# Designing a helical minibinder for an anti-sigma factor antagonist

A cysteine sat near the start of a helix on the target, an anti-sigma factor antagonist from Streptomycetaceae, with a histidine one turn along and a loop phenylalanine close by. A 74-residue minibinder was modelled with its two helices lying against this surface.

Target sequence: MAVNGNDFRTAVSRWDGQVTVAITGEIDLATAAELESRVKECLAHRPRRIDLDFAQVRFCDCSGAHTLERLHHQAQEEGVVLKVTDVRAPIVARLFDLSGLADLVDG

Starting binder: MSEEEREKIIREIIKLRKQIISAKKIMIKLLKEIREAEGEGDEEDLEYLKKLYRRAEKFVKELAEKVEKLERSL

Nothing here was measured: the structures were computed, and each effect on binding was a judgement drawn from the predicted interface. A script chose the mutations, and each candidate was built on the running best and compared with it.

## 1. Q19E/L52M

Binder Q19, in the first helix, hydrogen-bonded to target H66, while L52, in the second, packed against target F59 and I91. In silico, the variant's affinity fell far below that of the starting design. No reliable pose emerged, leaving no contacts to explain the drop.

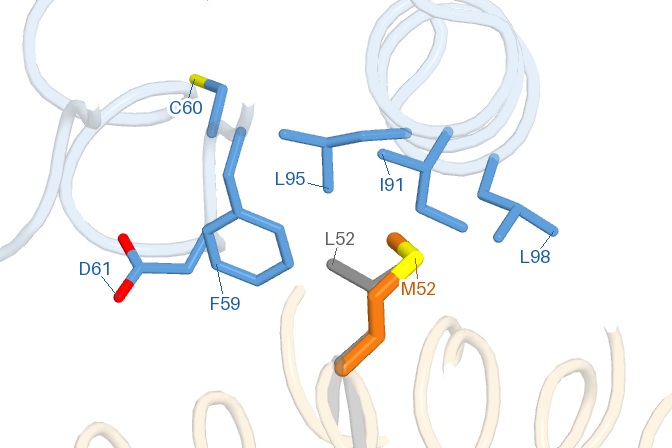
L52M laid onto the earlier design's pose near target F59, I91 and L95, with the old side chain gray, the new one orange and target residues blue. In every panel, a dashed line is a polar contact in that particular model; only those that persist from model to model count as bonds in the text.

## 2. L49Y/L52W

Binder L49 only grazed target I91 and R94, and L52 rested on target F59 and I91. Predicted engagement of the target waned sharply. The model could not place the binder confidently; two large aromatic rings may have crowded the interface.

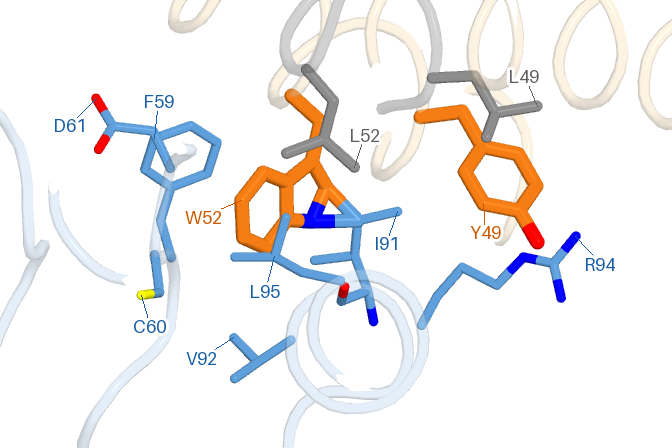
L49Y/L52W beside target F59, I91, R94 and L95.

## 3. Y48L/R72G

Binder Y48 packed against target I91, while R72, near the C-terminus, made no lasting contact. This pair was predicted to improve binding and became the running best. L48 still met I91, G72 stayed clear of the target, and binder Q19 lost its hydrogen bond to target H66. A smaller side chain may have fitted better against I91, though the contacts showed no clear gain.

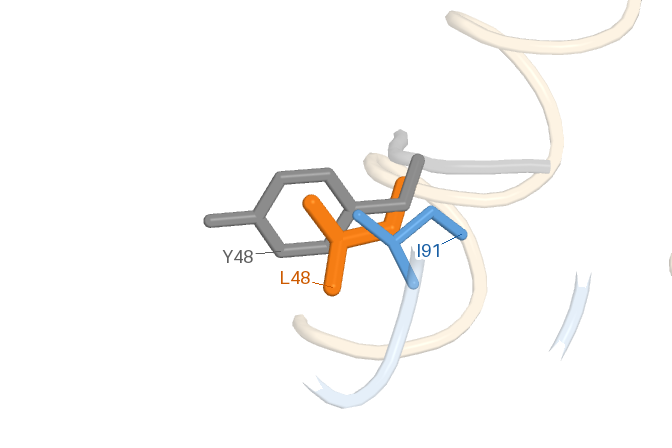
Y48L next to target I91.

## 4. K51N/L52V

Binder K51 formed a salt bridge with target E26 and lay against target F59; L52 touched target F59, I91 and L95. Modelled binding was worse than that of the running best, and the pose was uncertain. Asparagine lacked the charge for the bridge, and valine may have been too short to cover the hydrophobic patch.

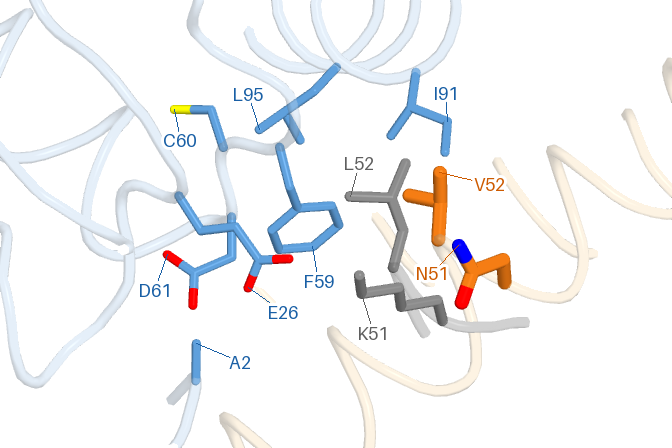
K51N/L52V near target E26, F59, I91 and L95.

## 5. L48Q/L63K

Binder L48 leaned on target I91, and L63 had no steady partner. Computed affinity improved, and both mutations were carried forward. Q48 kept the I91 contact, suggesting that this position did not need a fully hydrophobic residue, and K63 made no stable contact. Binder I26 left target C62 and binder R55 lost a salt bridge to target E26, so the contacts did not explain the gain.

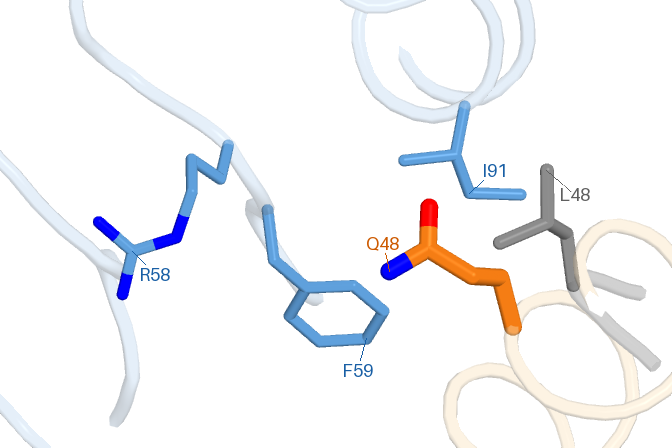
L48Q among target R58, F59 and I91.

## 6. L49M/L52I

Binder L49 now packed against target R94, and L52 against target F59, D61, I91 and L95. Engagement was predicted to weaken greatly. M49 retained R94, but I52 no longer reached D61, and binder E33 stopped packing on R94. Isoleucine branches close to the backbone and may have fitted poorly, although these shifts were small for so large a drop.

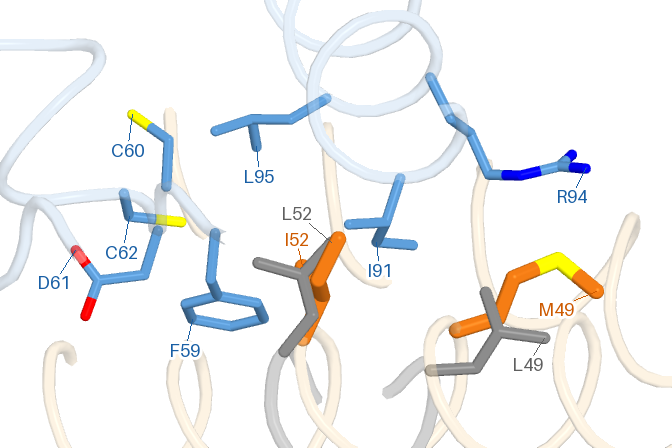
L49M/L52I against target F59, D61, I91, R94 and L95.

## 7. K51I/A56V

Binder K51 paired with target E26 and touched target F59, while A56 just brushed target C62. These mutations were expected to worsen binding considerably. I51 kept F59 but could not form the salt bridge, and V56 packed against C62. Binder R55 picked up E26, and binder K29 bonded to the backbone of target L98, but binder L52 and R55 both stopped packing on target D61. The lost lysine charge or the added bulk near C62 may have been responsible.

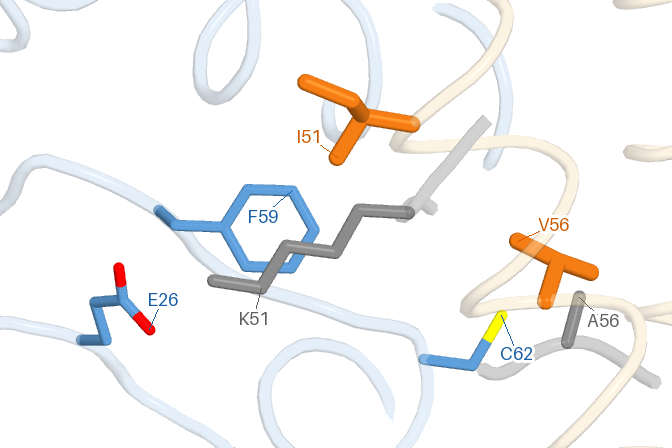
K51I/A56V with target E26, F59 and C62.

## 8. E33R/F59L

Binder E33 packed against and formed a salt bridge with target R94. The binder's own F59 covered target C62, S63 and H66. Predicted binding was worse than that of the running best. R33 put a positive charge beside R94, probably replacing attraction with repulsion. Binder L59 reached only C62, which binder I26 also regained.

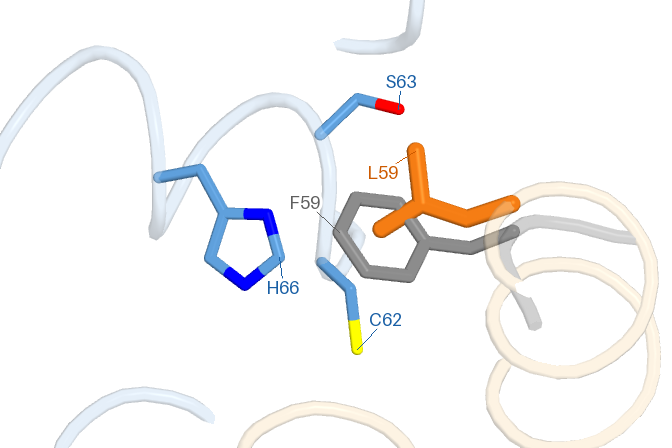
Binder F59L facing target C62, S63 and H66.

## 9. L49K/L52F

Binder L49 lay along target R94, and L52 sat among target F59, D61, I91 and L95. In silico, affinity declined steeply. Without a dependable pose the reasons were conjectural: lysine may have been repelled by R94, and a rigid ring may not have fitted at position 52.

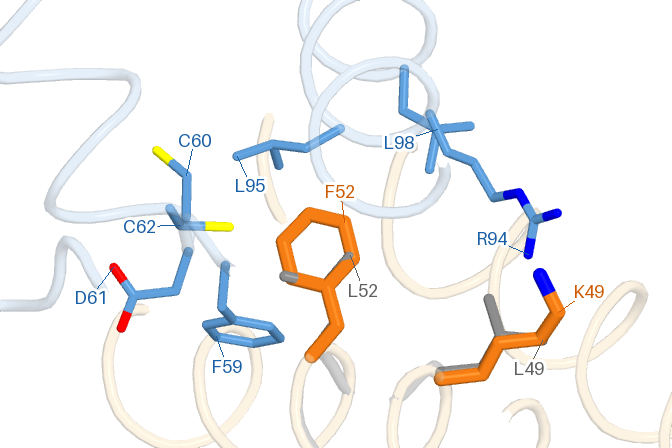
L49K/L52F laid onto the earlier design's pose near target F59, D61, R94 and L95.

## 10. L49D/L52M

The same binder leucines were changed, L49 on target R94 and L52 on target F59, D61, I91 and L95. Modelled engagement waned. M52 kept the leucine's partners and added target C60. D49 formed a salt bridge with R94, but binder D45 lost its own, and binder E33 no longer packed there. The new acid seemed to displace an existing partner while sacrificing leucine's nonpolar surface.

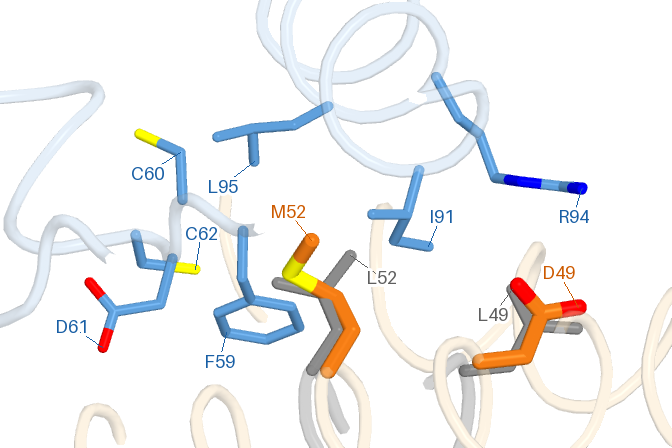
L49D/L52M near target F59, C60, I91, R94 and L95.

## 11. Q19D/L52M

Binder Q19 rested on target H66, and L52 on target F59, D61, I91 and L95. The pair was predicted to leave binding about the same, and was not adopted. D19 still touched H66, and M52 kept all but D61. Binder K29 gained a hydrogen bond to the backbone of target L98, and binder R55 a salt bridge to target E26. Since candidate 10 shared M52 and the same parent, its decline more likely came from L49D.

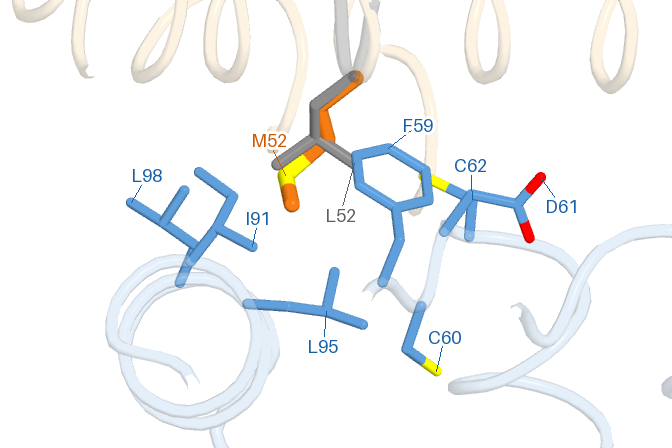
L52M surrounded by target F59, D61, I91 and L95.

## 12. Q19E/R55G

Binder Q19 touched target H66; R55 formed salt bridges with target D28 and D61 and packed on target F59 and D61. Computed binding was better, giving a new running best. E19 kept H66 and formed a salt bridge with target R70, which the shorter D19 had not done. G55 scarcely met D61, binder E62 settled on target L29, and binder E33 stopped packing on target R94. The new bridge may have helped, as may the room left by arginine.

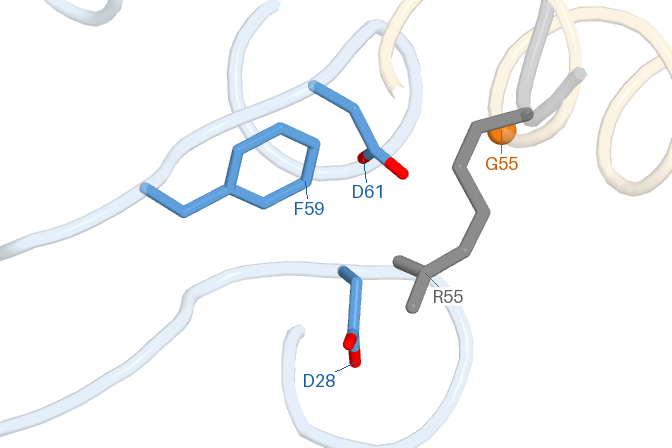
R55G opposite target D28, F59 and D61.

## 13. Q48F/K51F

Binder Q48 touched target I91, while K51 bridged to target E26 and lay on target F59. In silico, affinity dropped far below the running best, and no trustworthy pose remained. The E26 pairing was again impossible, and a ring at position 48 may have restored unhelpful bulk.

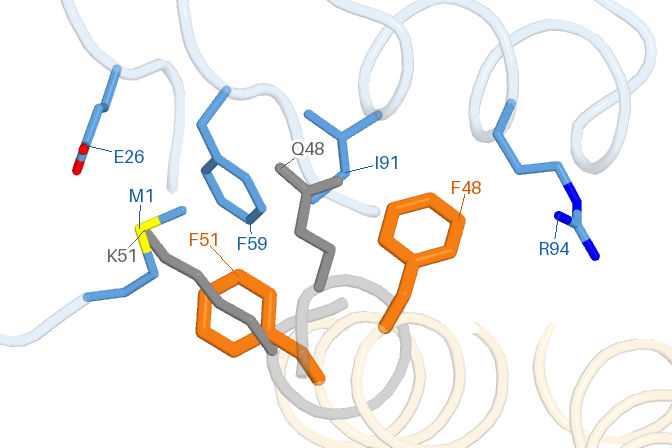
Q48F/K51F near target E26, F59 and I91.

## 14. K29Y/L49Y

Binder K29 packed against target L98, and L49 against target R94. Predicted engagement weakened. Y29 stayed on L98, but Y49 touched target I91 instead of R94. Binder E19 and D45 lost their salt bridges to target R70 and R94, and binder E62 left target L29. Such scattered losses suggested that the larger side chains had shifted the whole binder.

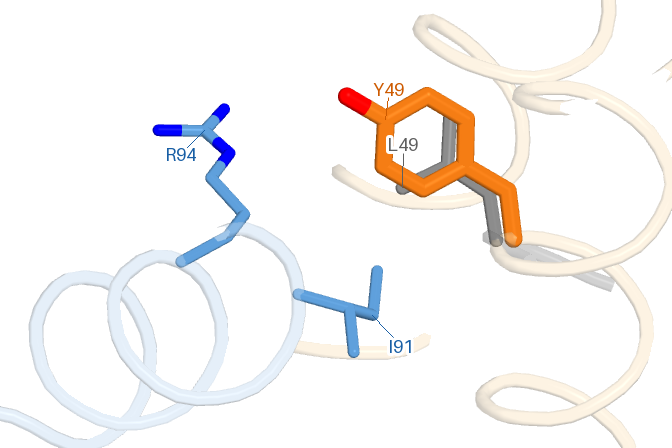
L49Y beside target I91 and R94.

## 15. L52M/F59N

Binder L52 contacted target F59, D61, I91 and L95, and binder F59 lay over target C62, S63 and H66. The combination was predicted to improve binding and was kept. M52 preserved the leucine's contacts, while N59 hydrogen-bonded to S63. Binder S22 gained a hydrogen bond to H66, binder E19 a backbone hydrogen bond with it, and binder A23 a contact with C62. Replacing the ring with a small polar group may have let the first helix approach, though methionine's share was unknown.

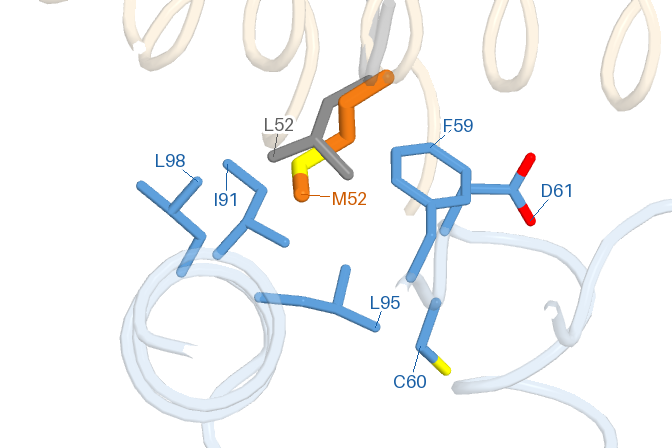
L52M against target F59, D61, I91 and L95.

## 16. I26G/L30I

In the binder's first helix, I26 packed on target C62 and S99, and L30 on target L98. Modelled binding was far worse than that of the running best, with no confident placement. Glycine removed a hydrophobic side chain and probably loosened the helix, and isoleucine may have met L98 less well.

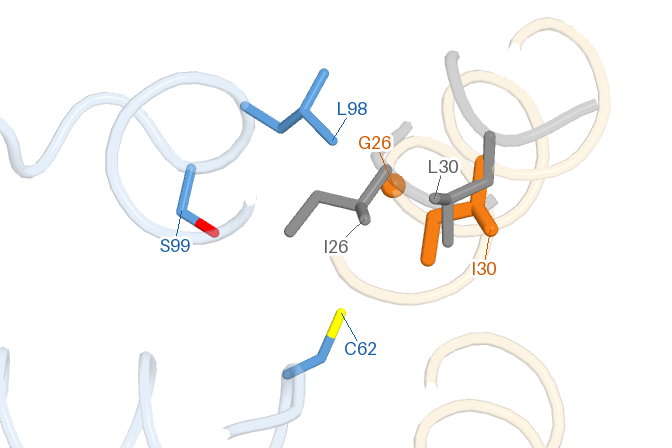
I26G/L30I near target C62, L98 and S99.

## 17. E43K/D45E

Binder E43 had no consistent contact, and D45 formed a salt bridge with target R94. Computed affinity was on par with the running best, which stayed in place. K43 remained free and E45 kept the bridge, suggesting that charge mattered more than length at position 45.

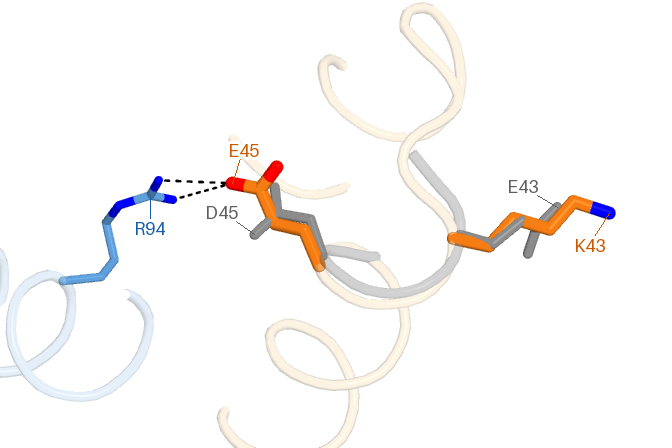
E43K/D45E with target R94.

## 18. E33Y/M52Y

Binder E33 paired with target R94, and M52 packed among target F59, D61, I91 and L95. Engagement was predicted to fall steeply, and the model found no reliable pose. Tyrosine removed an acidic partner of R94 and, like the earlier rings at position 52, may have been too bulky there.

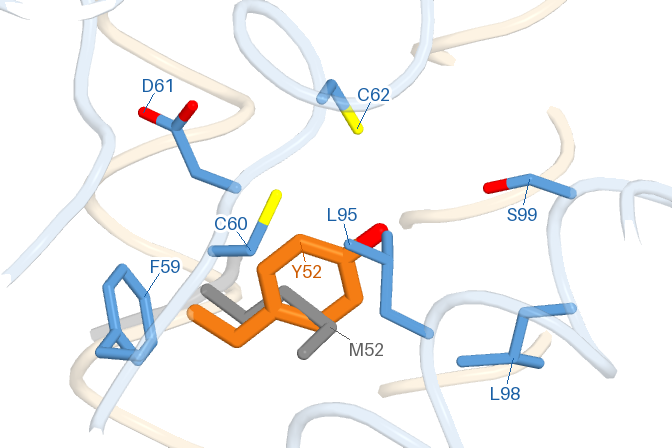
M52Y among target F59, D61, L95 and L98.

## 19. K15Q/N59E

Binder K15 packed against target R70, bringing like charges together, and N59 hydrogen-bonded to target S63. These mutations were expected to improve binding and were retained. Q15 kept the packing without the positive charge. E59 packed on target C62 and S63 and hydrogen-bonded to the S63 backbone and to target H66. Binder S22 gained packing on H66 and binder I26 on target L98, while binder E19 and K63 lost hydrogen bonds with H66 and binder A23 left C62. Relieved repulsion and a carboxylate near the start of a helix, where backbone amides lack partners, could both have helped.

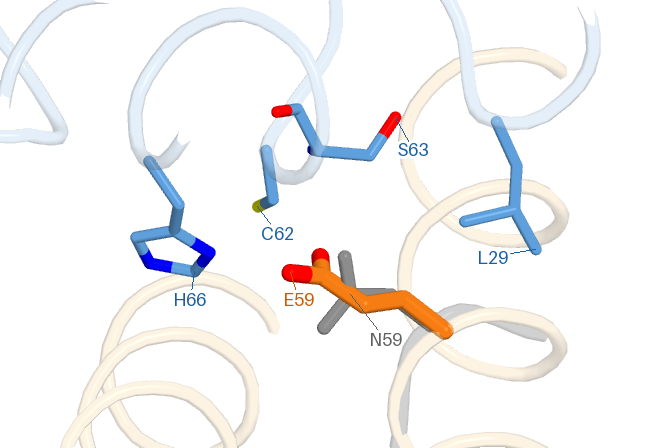
N59E with target L29, C62, S63 and H66.

## The final design

Candidate 19 was the overall best, with a confidently modelled interface and far better predicted binding than the start. It carried K15Q/Q19E/Y48Q/L52M/R55G/F59E/L63K/R72G.

Final binder: MSEEEREKIIREIIQLRKEIISAKKIMIKLLKEIREAEGEGDEEDLEQLKKMYRGAEKEVKEKAEKVEKLEGSL

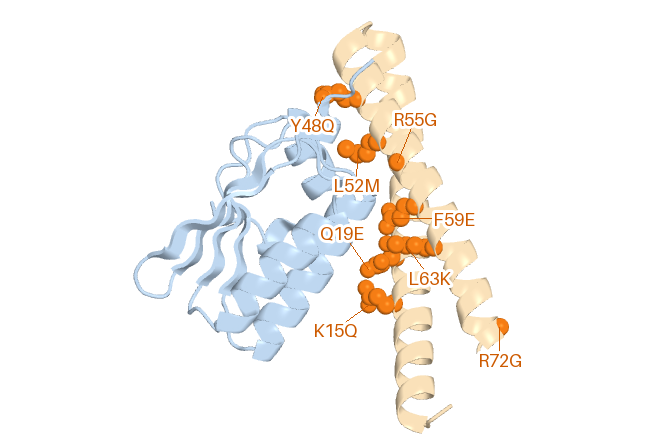
The whole final complex, with the target pale blue, the binder pale orange and side chains that differ from the start as orange spheres.

## What the target wanted

Mutations always came in pairs, so preferences at single positions were inferred. The predictions favored leucine or methionine at binder position 52, against target F59, I91 and L95; every candidate with an aromatic or beta-branched residue there fared worse. They also favored keeping binder L49 on target I91 and R94, and binder I26 and L30 on the surface formed by target C62, L98 and S99. At binder position 48, glutamine or leucine appeared preferable to a ring.

Around this core, the predictions favored complementary charges: acids at binder positions 33 and 45 for target R94, lysine at 51 for target E26, and glutamate at 19 with a neutral residue at 15 for target R70. The salt bridges of binder R55 appeared dispensable. Target S63 and H66 seemed best served by hydrogen-bonding partners, with glutamate at binder position 59 and serine at 22.

The changes to avoid, by these predictions, were aromatic bulk at binder positions 48 to 52, glycine at 26, loss of the lysine at 51, and positive charge facing target R94.